A tryptophan flanked by glycines in a loop is the most distinctive residue of this site on an HD domain-containing protein from Cellulomonas. The helical stretch before it is rich in acidic side chains. The design facing it is a 66-residue minibinder.

Target sequence: MPLPDLREAGALHDLGVIRTDQLPDLAARWLAADVVDSEAVRLLAGHARQDPEAIERLMRDALHEAQVEPLQGPSAAREVVLEHVSARWRLDHDTRGAVALLARLGESRPDLHLDEFIGLDDEWTGGWGRLAREVEAAAETTLSRSLPGS

Starting binder: SERKRELYLELRAIARDTLDRLPRTDDREEIIRIAEAAIERVSRIDHPDAPYMIQFYRRVIEAARA

Predicted structure:
Amino acid sequence: MPLPDLREAGALHDLGVIRTDQLPDLAARWLAADVVDSEAVRLLAGHARQDPEAIERLMRDALHEAQVEPLQGPSAAREVVLEHVSARWRLDHDTRGAVALLARLGESRPDLHLDEFIGLDDEWTGGWGRLAREVEAAAETTLSRSLPGS
Amino acid sequence: SERKRELYLELRAIARDTLDRLPRTDDREEIIRIAEAAIERVSRIDHPDAPYMIQFYRRVIEAARA
Repeated sequence: MPLPDLREAGALHDLGVIRTDQLPDLAARWLAADVVDSEAVRLLAGHARQDPEAIERLMRDALHEAQVEPLQGPSAAREVVLEHVSARWRLDHDTRGAVALLARLGESRPDLHLDEFIGLDDEWTGGWGRLAREVEAAAETTLSRSLPGS
Repeated sequence: SERKRELYLELRAIARDTLDRLPRTDDREEIIRIAEAAIERVSRIDHPDAPYMIQFYRRVIEAARA
């Protein structure tokens, strides 16, 4: 998983791109990289993953202690999502999983304008449209285009 | 745009209806009729995915004729 900063991680978690059980490992990575250090981040890094309510409280505390401001509007959220998911994809090469995640988000958040991924996921799942090989190639092209400097 | 999304949802509705009907028959002529009707419905929708759906239904017709 790529290493987002605290503000990006908060937004990605709110959008369901980062799961609650992934937050303790993320906090440990922030401490190891010496980029974020606070009491809440230290507690989060050491927390057992079996208590999601506590993990979520510690994440809120970490954001509050860092005085993190929310992302401004759906364009910023879209950019953070696409950069993170594409970076994850370049590391794990899971094209199907990346498209499925973005399609789910496109269904729940029309304001992020992710309809292209809804279409790709539908072709894969429903079997209507292009051949599976062609859908995969189109998805790889689309994910590659979503990153700056791609 | 919201209009482009609305048109896509119409395409999805056609696809779901058609894919539900196709497995219920092994009659080649019925398969062709279902696919041809789908092509006609899809051709009225100005959306970038429409050509991909039309090519899919053409492959269905070709397979039914073989």

In the starting model, helices 1 and 3 of the binder both meet that tryptophan, W128, and helix 1 also reaches the target's acidic E107, D115 and D122. All substitutions are in the binder, and each variant is made from and compared with the current lead. The structures, and the verdicts on whether binding rises, falls or holds, are computed rather than measured.

## R5K

Can lysine stand in for arginine near the start of helix 1? R5K ranks far worse than the starting design. R5 lies against the target's P110 and D115 and forms a salt bridge with D115. Lysine keeps the charge, but the variant has no reliable pose, which suggests that arginine's reach or broad guanidinium group matters too.

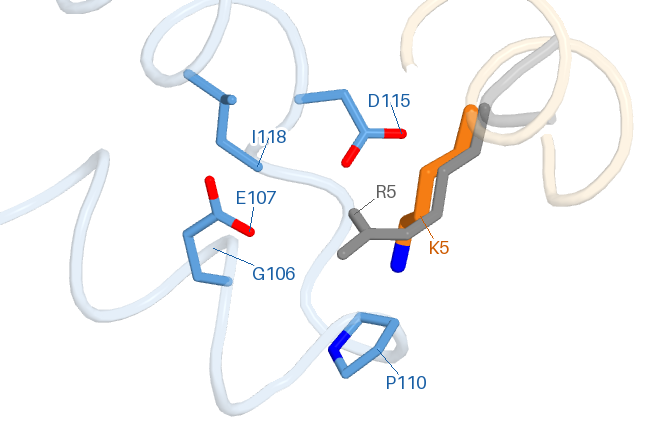
R5K overlaid on the earlier pose, with the old side chain gray, the new one orange, and target G106, E107, P110, D115 and I118 blue. The close-ups each come from a single predicted structure, whose polar contacts are dashed; only those that persist from model to model count as bonds in the text.

## Y52T

What happens when a tyrosine in helix 3 becomes threonine? Y52T is predicted to weaken binding greatly. Y52 rests against the target's R130, and the variant cannot be placed with confidence. An aromatic ring offers arginine a broad surface that the short threonine probably cannot supply.

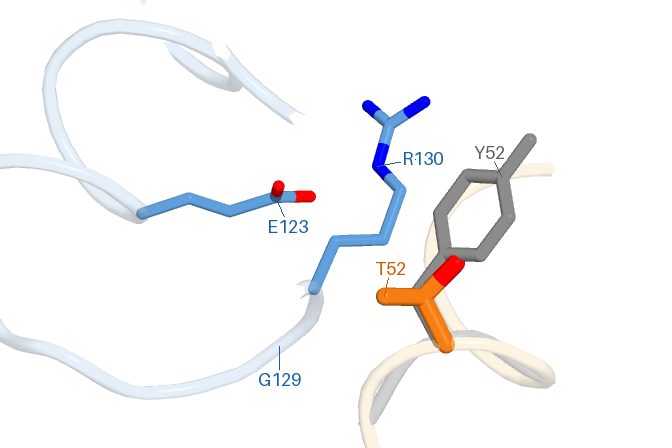
Y52T overlaid on the earlier pose, with target E123, G129 and R130.

## L19I

Are leucine and its isomer interchangeable in helix 1? L19I is expected to hurt badly. L19 touches the target's W128, whereas the isoleucine variant yields no dependable complex. Size and hydrophobicity hardly change, so the likely cause is shape: isoleucine branches closer to the backbone.

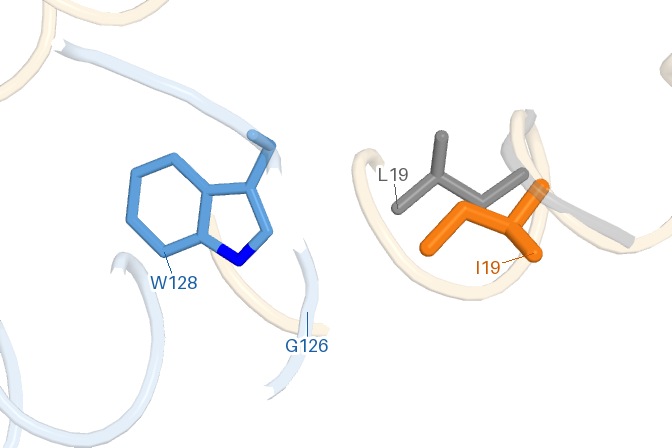
L19I with target G126 and W128.

## M53A

What does shortening a methionine in helix 3 do? M53A ranks better and becomes the current lead. Alanine still contacts the target's W128, as methionine did, and the binder's R59 gains a contact with the target's L131. The smaller side chain may let helix 3 settle more comfortably against the loop.

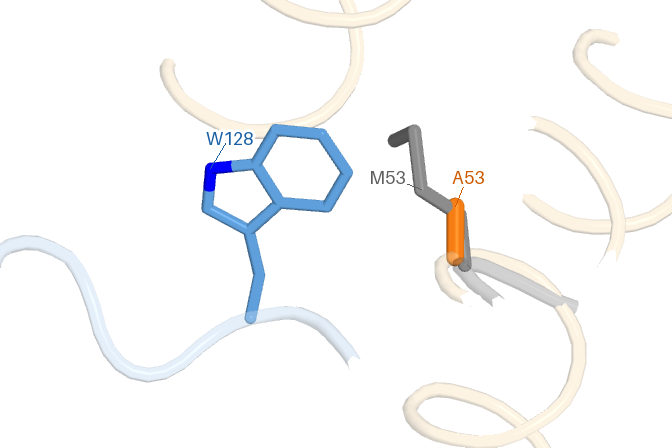
M53A with target W128.

## F56Q

Can a polar amide replace the ring at position 56? F56Q is predicted to destabilize the complex severely. In the current lead, this helix 3 phenylalanine lies across the target's G127, W128 and G129; with glutamine, the binder's placement is uncertain. Glycines leave the backbone accessible, and a flat ring plausibly covers it better than a flexible polar chain.

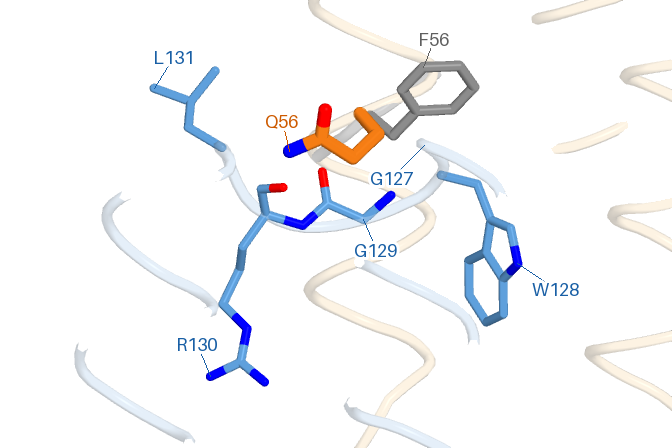
F56Q overlaid on the earlier pose, with target G127, W128, G129, R130 and L131.

## L19F

How does an aromatic ring fare at position 19? L19F ranks worse, so leucine stays. Phenylalanine keeps the contact with the target's W128 and adds one with G126. These contacts do not explain the setback, but they show that touching more of the target need not improve a design.

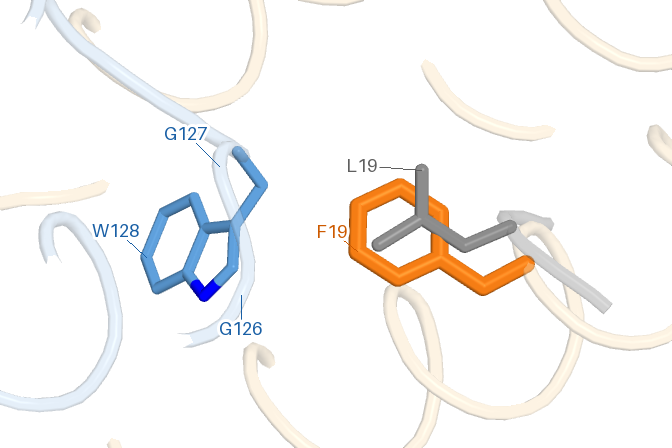
L19F with target G126, G127 and W128.

## R59Y

Can tyrosine take over from arginine further along helix 3? R59Y is expected to hurt substantially. R59 hydrogen-bonds to the backbone of the target's G129 and leans on L131, while the variant has no trustworthy pose. Tyrosine can also donate a hydrogen bond, but its rigid ring may put the donor out of position.

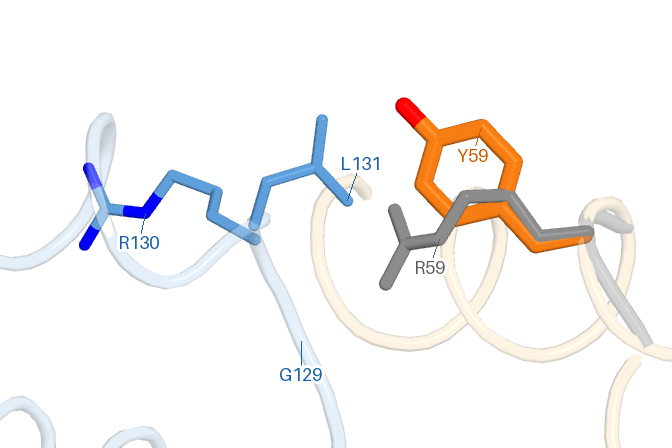
R59Y overlaid on the earlier pose, with target G129, R130 and L131.

## L19G

What if position 19 has no side chain? L19G ranks far worse. Glycine removes the hydrocarbon that meets the target's W128, and no convincing complex emerges. It may loosen helix 1 as well. Taken with the isoleucine and phenylalanine results, this points to a preference for leucine's particular shape.

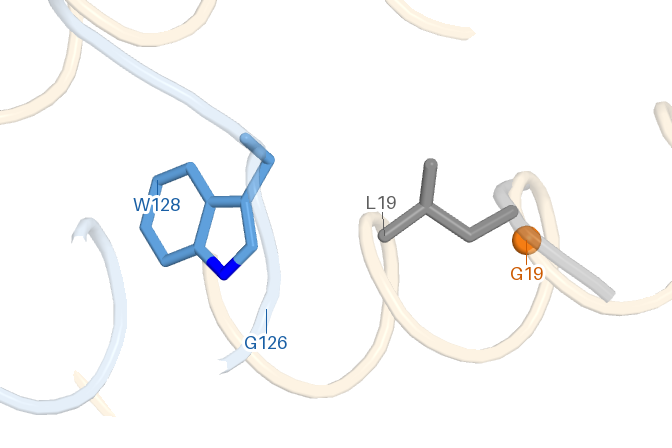
L19G overlaid on the earlier pose, with target G126 and W128.

## R12D

What follows from reversing a charge in helix 1? R12D is predicted to weaken binding sharply. R12 forms salt bridges with the target's E107 and D122. The variant cannot be positioned reliably, but aspartate would presumably turn attraction to those carboxylates into repulsion.

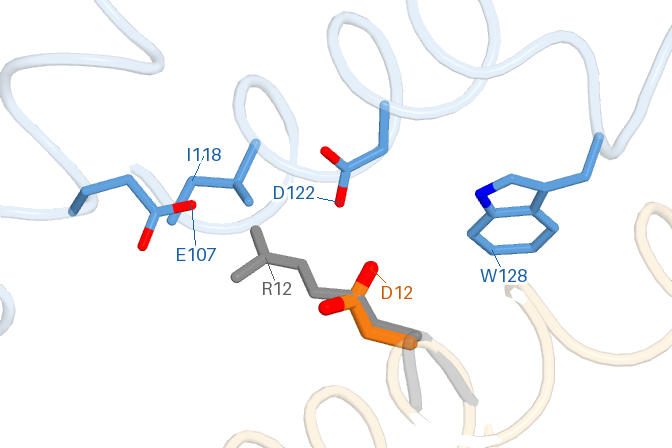
R12D overlaid on the earlier pose, with target E107, I118, D122 and W128.

## D49F

How does helix 3 respond when an aspartate becomes phenylalanine? D49F is predicted to stabilize the complex, and the current lead is now D49F/M53A.

D49 only grazes the target's G119, and in the starting model it sits near the like-charged E123. F49 nestles against the target's E116, G119, L120 and E123, while the binder's R5 gains a hydrogen bond to the backbone of target G106. The ring probably fills space left open by G119, and removing a negative charge from an acidic neighborhood may also contribute.

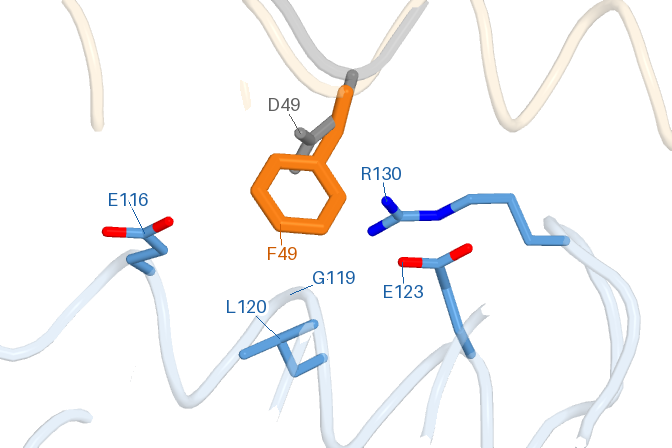
D49F with target E116, G119, L120, E123 and R130.

## D26S

Does removing an acidic side chain from a binder loop matter? D26S ranks about the same and is not carried forward. Neither aspartate nor serine has a lasting contact with the target, which fits the neutral result.

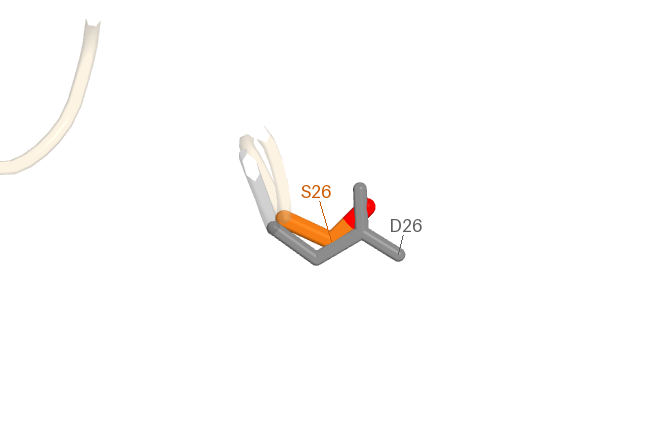
D26S, with no target residue near enough to draw.

## R12K

Will a different positive side chain serve at position 12? R12K is predicted to destabilize the complex greatly. Lysine lies against the target's D122 and keeps that salt bridge, but the bridge to E107 disappears. A new packing contact between the binder's Y8 and D122 does not compensate. Arginine's wider charged group seems necessary to span both acids.

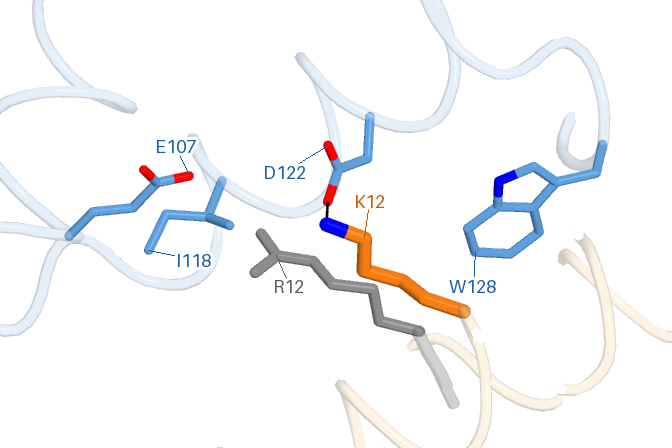
R12K with target E107, I118, D122 and W128.

## A15G

What is a methyl group worth at position 15 of helix 1? A15G leaves predicted binding essentially unchanged, and the current lead keeps alanine. Position 15 and the binder's Y8 both lose contact with the target's W128, while the binder's L11 gains it. That rearrangement may offset the loss.

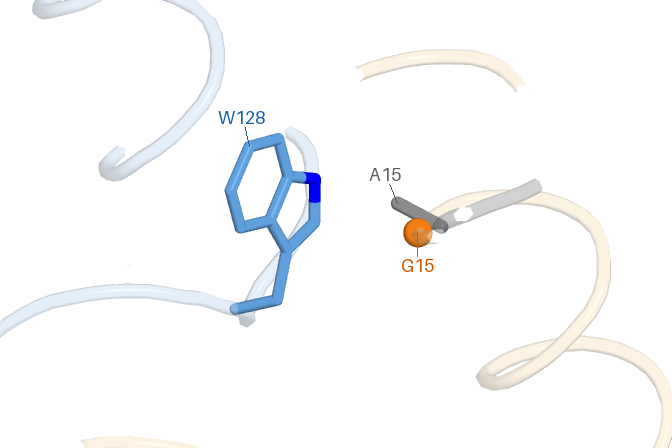
A15G with target W128.

## S1D

Does a negative side chain at the binder's N-terminus change anything? S1D ranks roughly level with the current lead and is not kept. Neither residue engages the target steadily, so the added charge probably has little to act on.

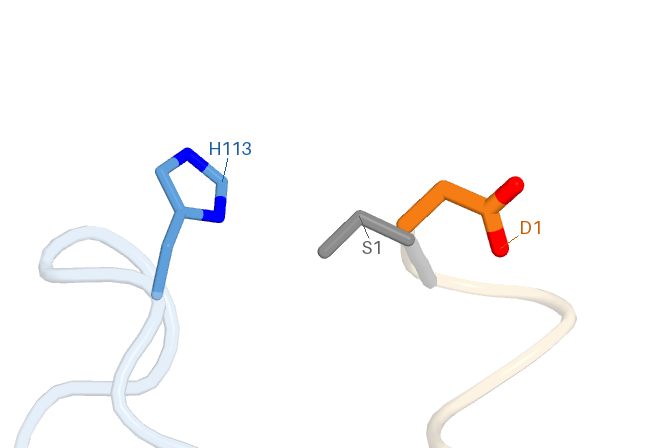
S1D with target H113.

## R59Q

Can a neutral, flexible hydrogen-bond donor serve at position 59? R59Q ranks far worse. Arginine reaches the target's G129 backbone and L131, but the glutamine variant gives no credible arrangement. Since tyrosine also fares poorly, a donor alone appears insufficient, and arginine's length, charge or geometry may be needed.

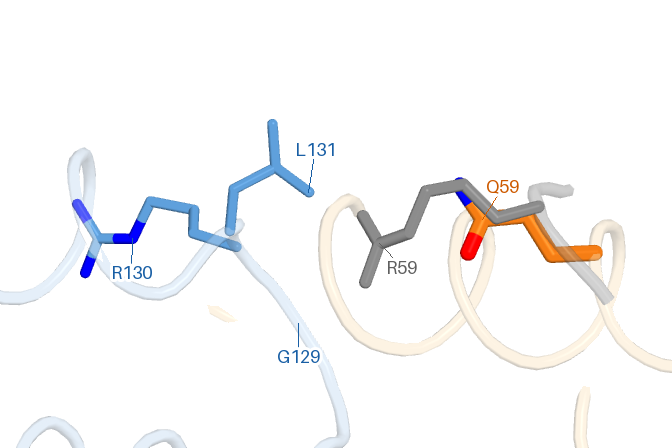
R59Q with target G129, R130 and L131.

## Y8W

How does a larger aromatic side chain fit at position 8 of helix 1? Y8W is expected to hurt a great deal. Y8 contacts the target's I118, G119 and W128 and hydrogen-bonds to D122. Tryptophan touches I118 and D122 but loses the hydrogen bond and the G119 and W128 contacts.

Elsewhere, the binder's Y52 meets target E123, and its F56 parts from target G127. The bulkier ring, which lacks tyrosine's hydroxyl, may be shifting the wider interface.

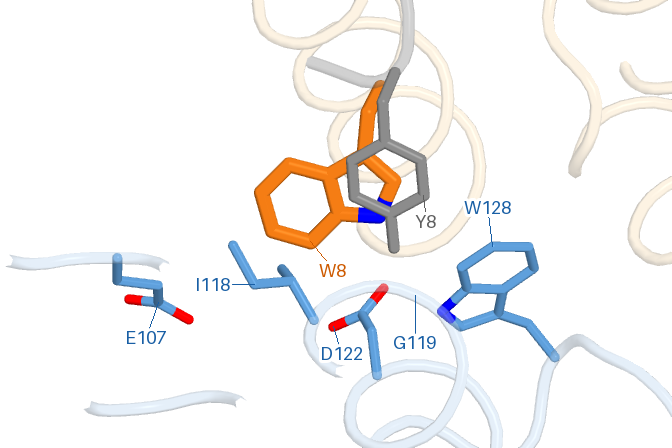
Y8W with target E107, I118, G119, D122 and W128.

## R5K on D49F/M53A

Does lysine at position 5 behave differently now that helix 3 has changed? R5K again ranks far worse. By now R5 bonds to the target's G106 backbone as well as engaging P110 and D115, and lysine once more leaves the pose unresolved. The same result in both backgrounds supports the view that charge alone is not enough.

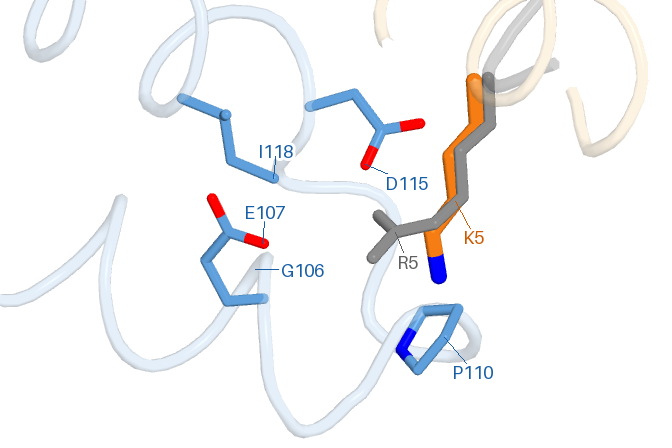
R5K overlaid on the earlier pose, with target G106, E107, P110, D115 and I118.

## L9F

What does phenylalanine do in place of leucine at position 9 of helix 1? L9F is predicted to strengthen binding and is carried forward. L9 makes no persistent contact with the target, whereas F9 reaches the target's I118. The longer ring plausibly extends the hydrophobic packing that the neighboring Y8 already makes there.

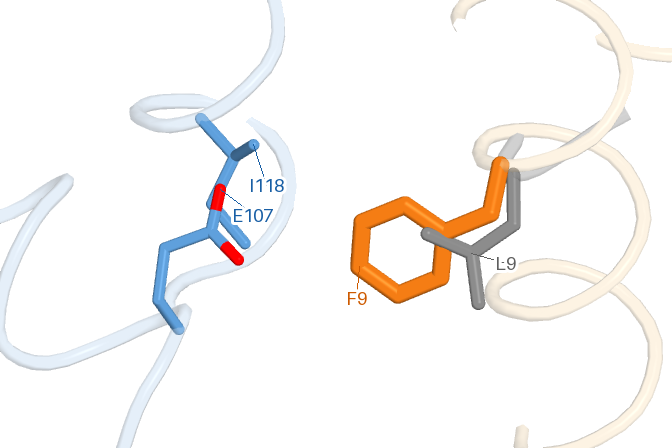
L9F with target E107 and I118.

## What this target wants

The best design overall is L9F/D49F/M53A, which ranks far better than the start and has a confidently predicted interface.

Final binder: SERKRELYFELRAIARDTLDRLPRTDDREEIIRIAEAAIERVSRIDHPFAPYAIQFYRRVIEAARA

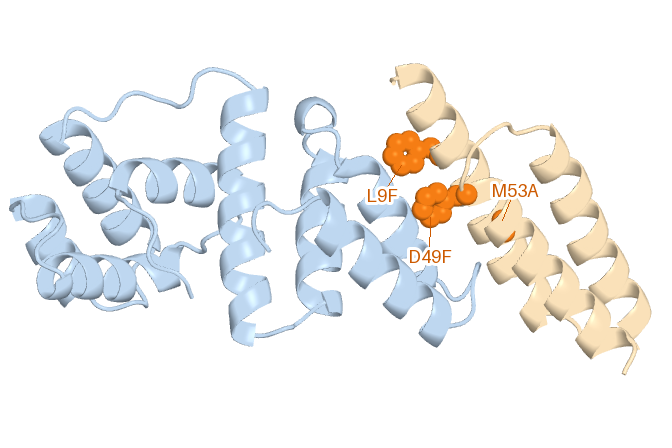
The whole final complex, with the target pale blue, the binder pale orange and the side chains changed by L9F/D49F/M53A as orange spheres.

On the target's acidic helical surface, the predictions favor arginines from the binder: R5 for D115 and the backbone of G106 and E107, and R12 to span E107 and D122. The same surface welcomes well-placed aromatic rings, with binder Y8 hydrogen-bonding to D122, F9 against I118, and F49 over G119 and L120.

Around the target's W128 loop, they favor leucine at binder position 19, a small alanine at 53 and phenylalanine at 56. The binder's Y52 supplies a ring for target R130 and E123, and its R59 reaches the G129 backbone and L131. Binder positions 1, 15 and 26 tolerate the substitutions tried.

The predictions argue against lysine at 5 or 12, an acid at 12, tryptophan at 8, and tyrosine or glutamine at 59. They also disfavor trading the rings at 52 and 56 for smaller polar side chains, or reshaping, enlarging or removing the side chain at 19.